# Substitutions in a nanobody designed against an SprT domain-containing protein

Target, an SprT domain-containing protein: MTLTTQEYKKLDAAFEFFNMRLFNGELPPCLITLTRKRYAKGYFSGGMFVSRLEHKKVDEIALNPVSFTGRTDKDILGTLVHEMVHLQQHHFGKPSRGNYHNRQWANWMESLGLMPSDTGKPGGKKTGQPMTHYIIEGGSFDRACDVWLQGEDIRIGFNSLRASVSTKSNSGSKIKYSCPQCHQNCWAKPDAVLKCGICDQNMEEEQA

Starting nanobody (VHH): EVQLVESGGGLVQAGGSLRLSCVASGIDVSKYIMAWYRQPPGNERDWVATIDKYGSSYADSVKGRFTVSRDNAKNTLYLQMNSLEPEDTATYYCWDLYHQIWGQGTLVTVSS

In silico complex, binder last:
Amino acid sequence: MTLTTQEYKKLDAAFEFFNMRLFNGELPPCLITLTRKRYAKGYFSGGMFVSRLEHKKVDEIALNPVSFTGRTDKDILGTLVHEMVHLQQHHFGKPSRGNYHNRQWANWMESLGLMPSDTGKPGGKKTGQPMTHYIIEGGSFDRACDVWLQGEDIRIGFNSLRASVSTKSNSGSKIKYSCPQCHQNCWAKPDAVLKCGICDQNMEEEQA
Amino acid sequence: EVQLVESGGGLVQAGGSLRLSCVASGIDVSKYIMAWYRQPPGNERDWVATIDKYGSSYADSVKGRFTVSRDNAKNTLYLQMNSLEPEDTATYYCWDLYHQIWGQGTLVTVSS
Repeated sequence: MTLTTQEYKKLDAAFEFFNMRLFNGELPPCLITLTRKRYAKGYFSGGMFVSRLEHKKVDEIALNPVSFTGRTDKDILGTLVHEMVHLQQHHFGKPSRGNYHNRQWANWMESLGLMPSDTGKPGGKKTGQPMTHYIIEGGSFDRACDVWLQGEDIRIGFNSLRASVSTKSNSGSKIKYSCPQCHQNCWAKPDAVLKCGICDQNMEEEQA
Repeated sequence: EVQLVESGGGLVQAGGSLRLSCVASGIDVSKYIMAWYRQPPGNERDWVATIDKYGSSYADSVKGRFTVSRDNAKNTLYLQMNSLEPEDTATYYCWDLYHQIWGQGTLVTVSS
């Protein structure tokens, strides 16, 4: 079995497991993708894929593998279920524009055992954008996830390193890069990939 | 047609107990995640408790005092409320997560 098949089979199985345990098996099929982003942990994209033969719209749940570093599988699966609530809302609810997290979405999250919070901790806002959540201990998600995590060959296998080409800019800000060999300097936006033309080495970001 | 009808609310003194019922029709409560919410006067609706086929969970403010249960043969949810405090005064609603259906609510008033 290839790396791709093995990894995506686990993600697909996780989606189906949580669909059965938390959504009564009623969520429609959805593409699951690993999509690198600078900040977001994941997203839901309703109807933005189109089948090439049938011209039918298909939904996507994307998980950001850059964000997996330092997170437990339970935290990452919490992101998956967070996006599954958006999938539920897209088909069976009343979503707001621009992925705004409204009261309906928040009620579903709370009932499933994922407390909405814009800080990810108790005391945050429960509606709005940006939005994340924390796990309610002993709630429906927590208990379902503990069952899932006792399985074999279910562990999320890969982090992604940050992309070599930065898409984030701090408006008007540039940071210093230096060649580790000849010490030539340049200034560019964060996360730039730069190579010293003399030394043929990647230039390194200088810490403040 | 799906309906949830709460009952059992009323006036009770602090430290007392009350049991709320939610009779469902048009849905099978054993199949879905069901919850209790409450809305204190002048405030937003707050999550209280959830029950699914595998267990139950509670908001921190009610743990150890409230118990959610259901009788699948009677298609009924219950909320047993013990050691009631004035801060528990609210209209209590049962909720069907998937169908997004609220009951009409039942008022609980806890006097000091």

Residues are numbered sequentially along each chain, not by an antibody scheme. Every structure and outcome described here is computed, not measured.

The site centres on the target helix bearing R103, Q104, N107, W108, E110, S111 and L112. Nearby lie helical R21 and L22, a loop carrying F23, N24 and E26, and a patch including I136, S140 and R143. The nanobody's CDR1 meets target L22, N24 and E26, and its CDR2 reaches R21, S111, S140 and R143. CDR3 lies against target W108 and its neighbours and extends to E26, while framework residues Y37, E44 and W47 also touch the central helix.

Each round modifies the best design so far and is compared with it.

## Round 1: Y54K

Binder Y54, in CDR2, rests against target R21 and is replaced by lysine. The variant comes out far behind in the prediction, with no reliable binding pose. An aromatic ring can lie favorably against arginine, whereas lysine probably brings repulsion between like charges.

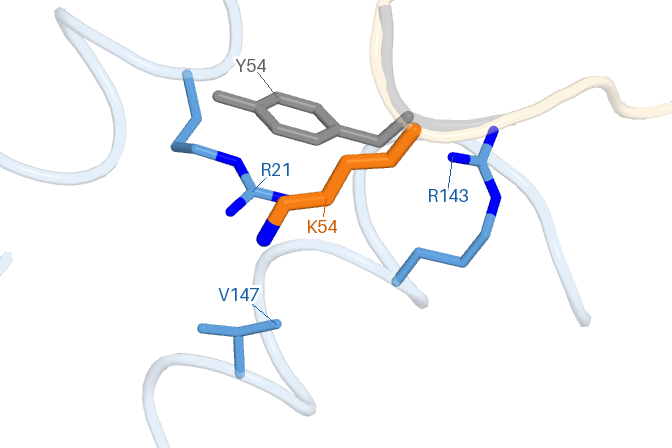
Y54K overlaid on the earlier pose near target R21, R143 and V147, with the old side chain gray, the new one orange and target residues blue. In every panel, a dashed line is a polar contact in that particular model; only those that persist from model to model count as bonds in the text.

## Round 2: Y32N

In CDR1, Y32 packs against target N24 and hydrogen-bonds to E26. Asparagine in its place falls far behind in the prediction, and the complex cannot be modelled with confidence. The shorter side chain may be unable both to cover N24 and to reach E26.

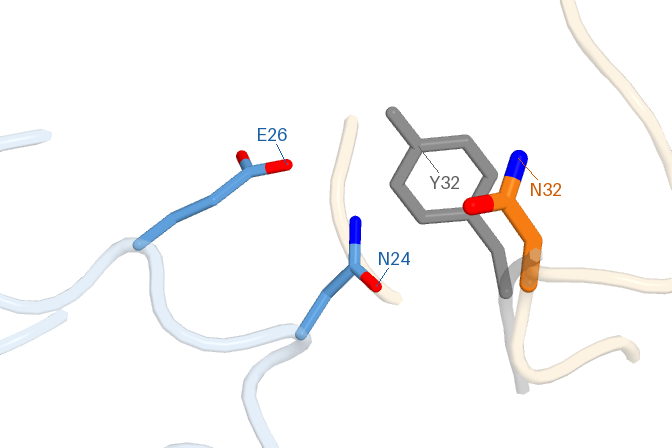
Y32N overlaid on the earlier pose, with target N24 and E26.

## Round 3: Y54F and S56N

Two CDR2 residues change: Y54, which lies on target R21, and S56, which only grazes target G138 and R143. The pair comes out far behind, leaving no dependable predicted pose. Phenylalanine keeps the ring, so the missing hydroxyl or the larger residue at 56 could be responsible; the contacts do not say which.

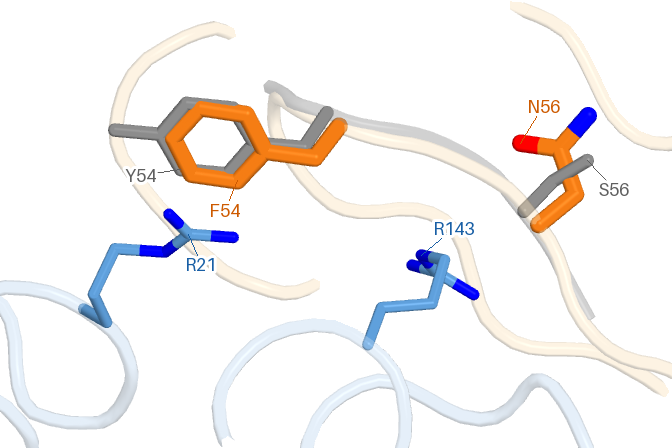
Y54F and S56N, with target R21 and R143.

## Round 4: Y32R

Arginine replaces binder Y32, the partner of target N24 and E26. The prediction puts this variant far behind and yields no trustworthy pose. Arginine could in principle pair with E26, but charge seems a poor substitute for the shape of tyrosine.

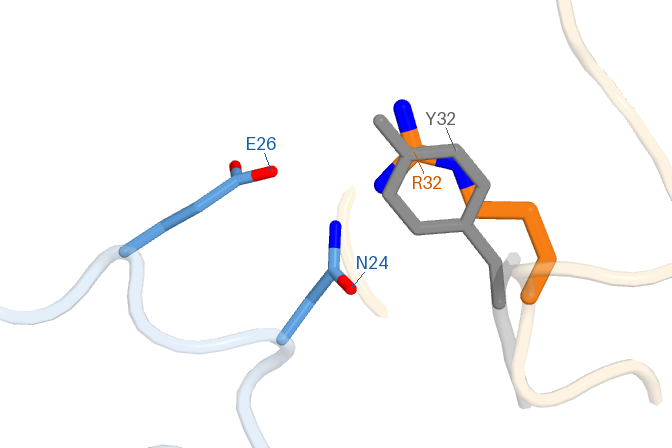
Y32R overlaid on the earlier pose beside target N24 and E26.

## Round 5: D52E

D52, in CDR2, hydrogen-bonds to target S140 and forms a salt bridge with R143. Lengthening it to glutamate leaves the design far behind in the prediction, its placement uncertain. The charge is unchanged, so the extra reach or flexibility may be the difficulty.

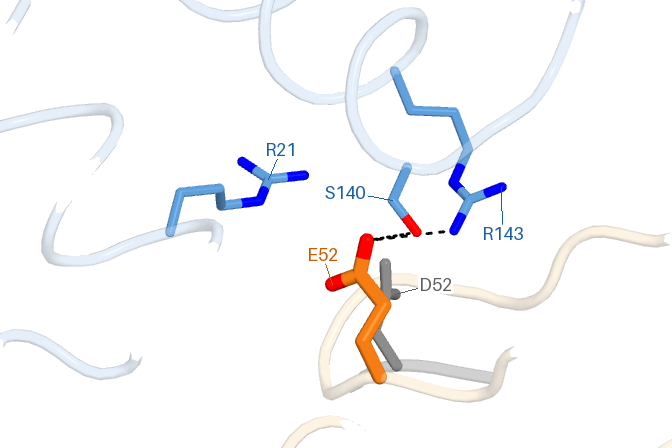
D52E, with target R21, S140 and R143.

## Round 6: D52E and Q100D

The same substitution at the binder's contact with target S140 and R143 is combined with one at CDR3 Q100, which packs on target W108. The variant comes out about level in the prediction and is not kept.

E52 preserves the aspartate's interactions, and D100 hydrogen-bonds to target Q104. Binder W47 gains packing on target S111 and the S56 backbone bonds to R143, while the bonds from binder Y32 to E26 and Y37 to S111 disappear. Glutamate can therefore fit at 52, and Q100D appears to offset its cost, though the contacts do not show how.

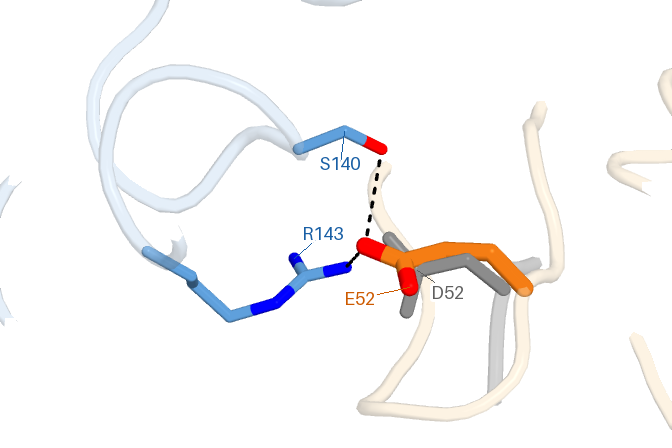
D52E, with target S140 and R143.

## Round 7: L97T and Q100W

In CDR3, L97 packs against target W108 and L112 and makes a backbone hydrogen bond to W108, which binder Q100 also touches. With threonine and tryptophan at these positions, the design comes out far ahead in the prediction and becomes the best so far.

T97 retains the backbone bond without the leucine's packing, and W100 lies on target Q104. Binder Y98 leaves target E26 to settle against L22 and F23, bonding to the L22 backbone, while binder Y37 loses its bond to S111. A reseating of CDR3 may explain the gain, but neither substitution can be credited alone.

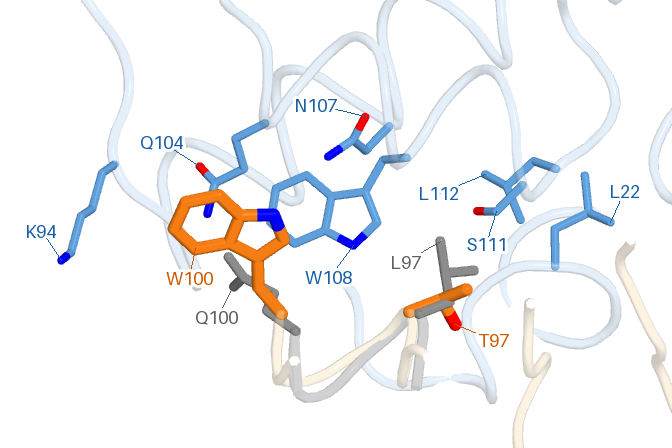
L97T and Q100W, with target L22, Q104, W108, S111 and L112.

## Round 8: D52H and W100T

Histidine replaces binder D52, the partner of target S140 and R143, and threonine replaces W100, which lies on target Q104. Together they fall far behind in the prediction, and no credible pose emerges. Losing the negative charge beside R143 is a plausible cause, although the effect of W100T cannot be separated.

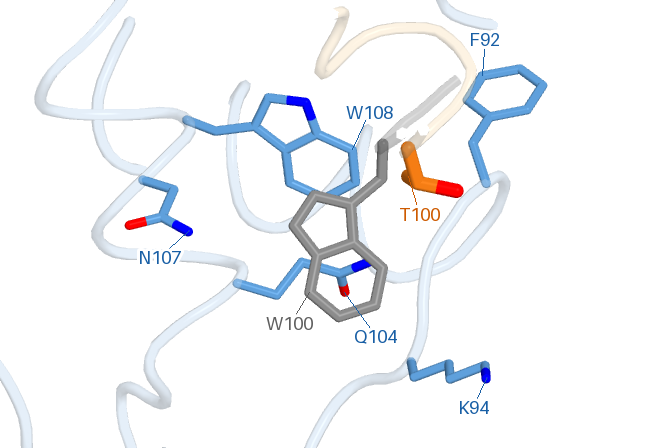
W100T overlaid on the earlier pose, with target F92, K94, Q104 and W108.

## Round 9: Y98H

Binder Y98 now packs along target L22, F23 and N24 and hydrogen-bonds to their backbone. Histidine here comes out ahead in the prediction and is carried forward. H98 instead packs against target E26 and hydrogen-bonds to it, and the binder's T97 backbone gains a bond to target Q88. The smaller polar ring may engage the glutamate while letting CDR3 sit more comfortably.

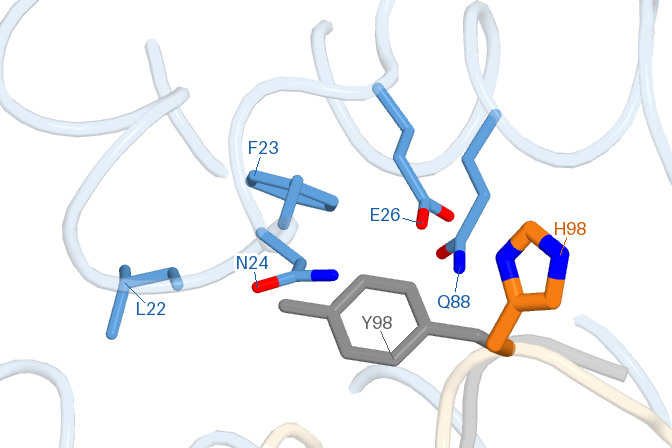
Y98H, with target L22, F23, N24, E26 and Q88.

## Round 10: D52H and T97M

This round alters binder D52, which holds target S140 and R143, and T97, whose backbone bonds to target Q88 and W108. In the prediction the variant lands far behind, without a reliable pose. Histidine again removes the salt-bridging charge, and methionine may crowd the helix; either could account for the result.

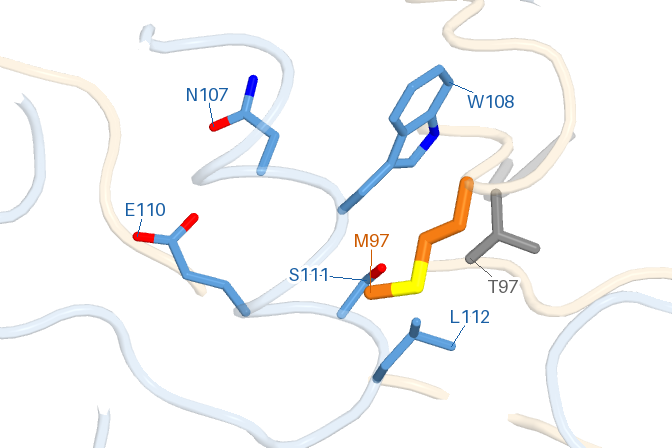
T97M overlaid on the earlier pose, with target N107, W108, S111 and L112.

## Round 11: T97F

Binder T97, with its backbone bonds to target Q88 and W108, becomes phenylalanine. This single substitution comes out far behind, and the prediction cannot place the nanobody confidently. A rigid aromatic ring is probably too bulky for a position where the backbone approaches the target so closely.

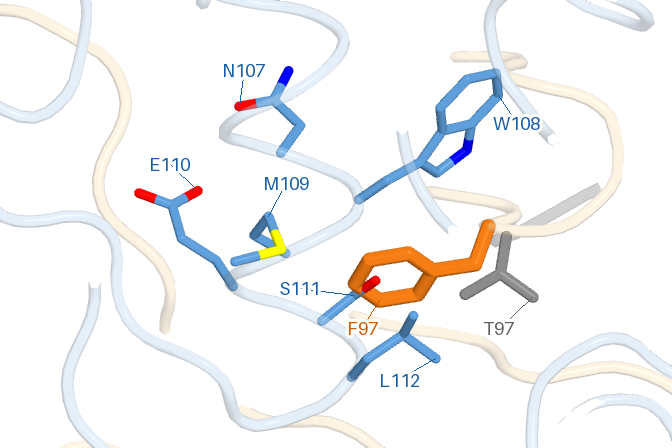
T97F overlaid on the earlier pose, with target W108, S111 and L112.

## Round 12: Y32R and T97D

Arginine replaces binder Y32, which packs on target N24 and E26 and bonds to the latter, while aspartate replaces T97 beside target Q88 and W108. The combination trails far behind in the prediction, with no dependable pose. Y32R has already done this alone, so little can be inferred about aspartate at 97.

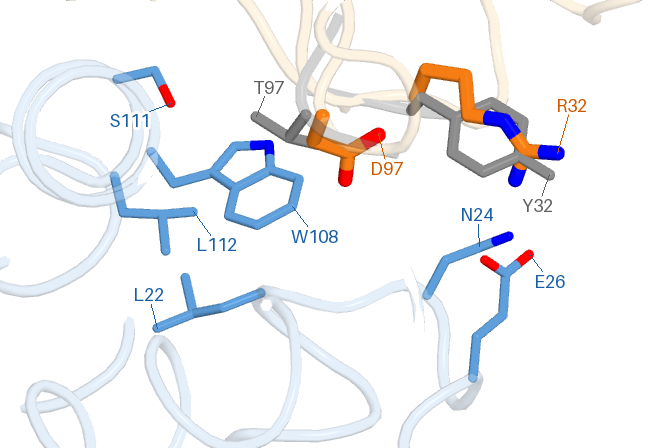
T97D and Y32R overlaid on the earlier pose, with target N24, E26, W108 and S111.

## Round 13: Y32H and H98I

Binder Y32 and H98 both pack against target E26 and hydrogen-bond to it, and Y32 also covers N24. Changing them to histidine and isoleucine puts the design far behind in the prediction. H32 only brushes target N24, I98 packs on F23 and N24, and binder W100 loses a contact with target K94. Neither new residue bonds to E26, which probably contributes, though their separate effects are unknown.

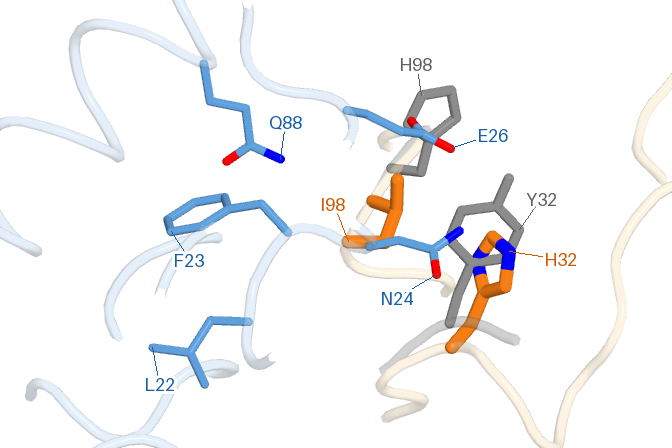
H98I and Y32H, with target F23, N24 and E26.

## Round 14: T50R

T50, in CDR2, hydrogen-bonds to the backbone of target S111. With arginine there, the design comes out far behind in the prediction.

R50 bonds instead to the backbone of target L22, and the nanobody shifts. Binder I33 gains packing on target F23 and N24, but the bonds from binder Y32 to E26 and Y37 to the N107 backbone are lost. Binder E44 still touches target R103, without its salt bridge. The long side chain seems to push the binder out of register.

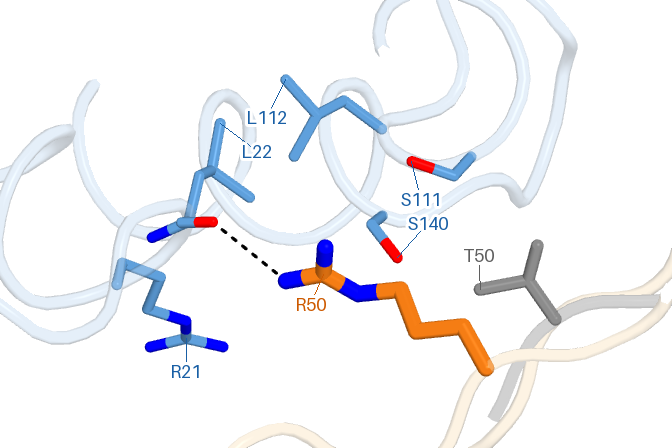
T50R, with target R21, L22, S111, L112 and S140.

## Round 15: W100S

In the best design so far, binder W100 spreads over target F92, G93, K94, Q104 and W108 and hydrogen-bonds to the F92 backbone. Serine comes out ahead in the prediction and is retained.

S100 hydrogen-bonds to target Q104 and packs on W108, while the binder's T97 backbone loses its bond to Q88. A small polar group may suit Q104 at little steric cost, although the contacts do not fully explain why less packing is preferred.

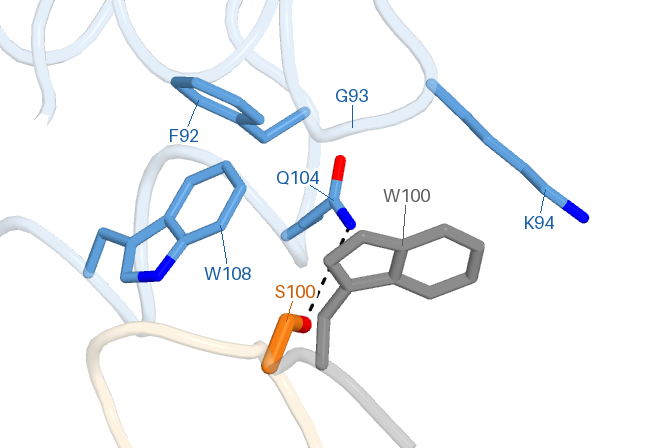
W100S, with target F92, G93, K94, Q104 and W108.

## Round 16: D52E and T97F

Binder D52 still engages target S140 and R143, and T97 now packs on target S111 while keeping its backbone bond to W108. Glutamate and phenylalanine at these positions come out far behind, with no convincing predicted pose. Each fell far behind alone in an earlier design, so both may contribute.

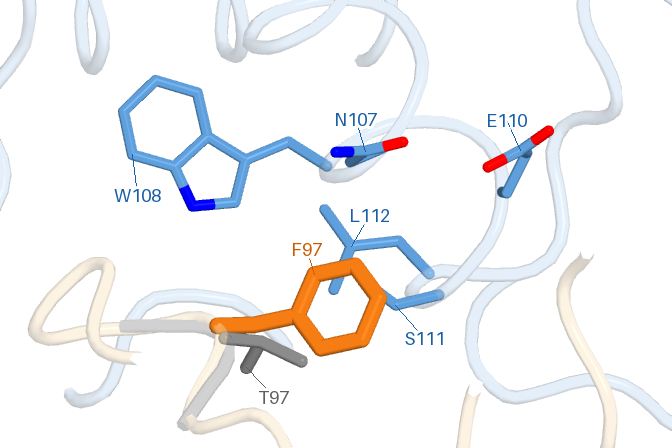
T97F overlaid on the earlier pose near target N107, W108, S111 and L112.

## Round 17: T97N

Asparagine replaces binder T97, next to target W108 and S111. The prediction places the two designs roughly level, and threonine stays. N97 keeps the backbone bond to W108 and hydrogen-bonds to S111, while binder Y32 loses its bond to target E26. A compact polar residue appears to fit, with gain and loss perhaps cancelling.

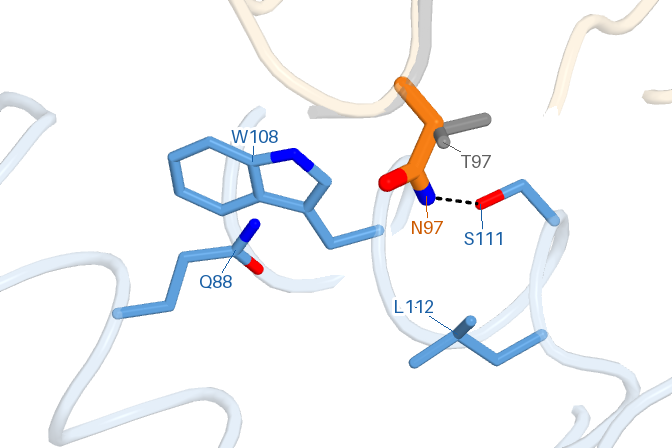
T97N, with target Q88, W108, S111 and L112.

## Round 18: K31F and D52S

CDR1 K31, which makes only a glancing contact with target N24, becomes phenylalanine, and binder D52, the partner of target S140 and R143, becomes serine. The variant comes out far behind in the prediction and lacks a reliable pose. Serine cannot form the salt bridge, a likely cause, but K31F is not tested alone.

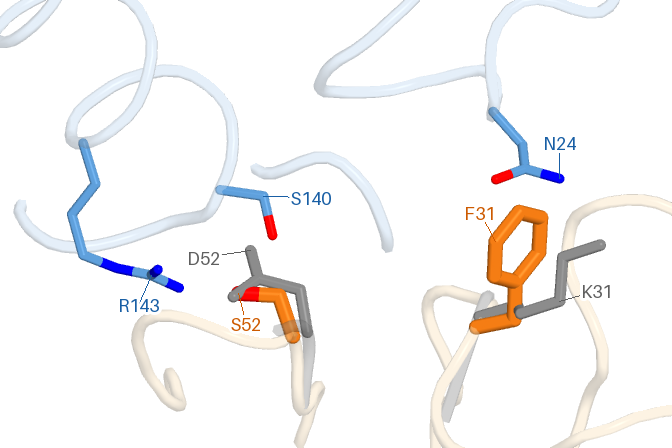
D52S and K31F overlaid on the earlier pose, with target N24, S140 and R143.

## The resulting design

The best design overall is that of round 15, carrying L97T, Y98H and Q100S, the last reached by way of tryptophan. It comes out far ahead of the starting nanobody in the prediction, and its interface is modelled with confidence.

Final sequence: EVQLVESGGGLVQAGGSLRLSCVASGIDVSKYIMAWYRQPPGNERDWVATIDKYGSSYADSVKGRFTVSRDNAKNTLYLQMNSLEPEDTATYYCWDTHHSIWGQGTLVTVSS

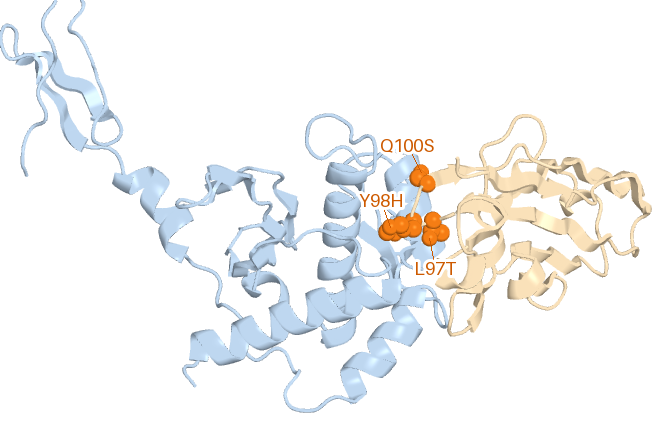
The whole final complex, with the target pale blue, the binder pale orange and side chains that differ from the start as orange spheres.

## What the target wants from a binder

The predictions favor keeping the original CDR1 and CDR2 contacts: tyrosine at binder 32 for target N24 and E26, a compact threonine at 50 for the S111 backbone, aspartate at 52 for S140 and R143, and tyrosine at 54 against R21. Binder I33 on target L22, and Y37, W47, W95 and W102 along the central helix, complete the modelled interface, but their alternatives are untested.

In CDR3, where all the retained substitutions lie, the predictions favor modest, polar side chains. Threonine or asparagine suits position 97, whose backbone bonds to target W108. Histidine at 98 engages E26, and serine at 100 bonds to Q104 while touching W108.

They disfavor asparagine or arginine at binder 32, arginine at 50, lysine at 54 and phenylalanine at 97. Glutamate at 52 holds level only alongside Q100D, and every variant without an acid there falls far behind, though always with a second substitution present. A fit between side chain and local space appears to matter more to predicted binding than broader contact.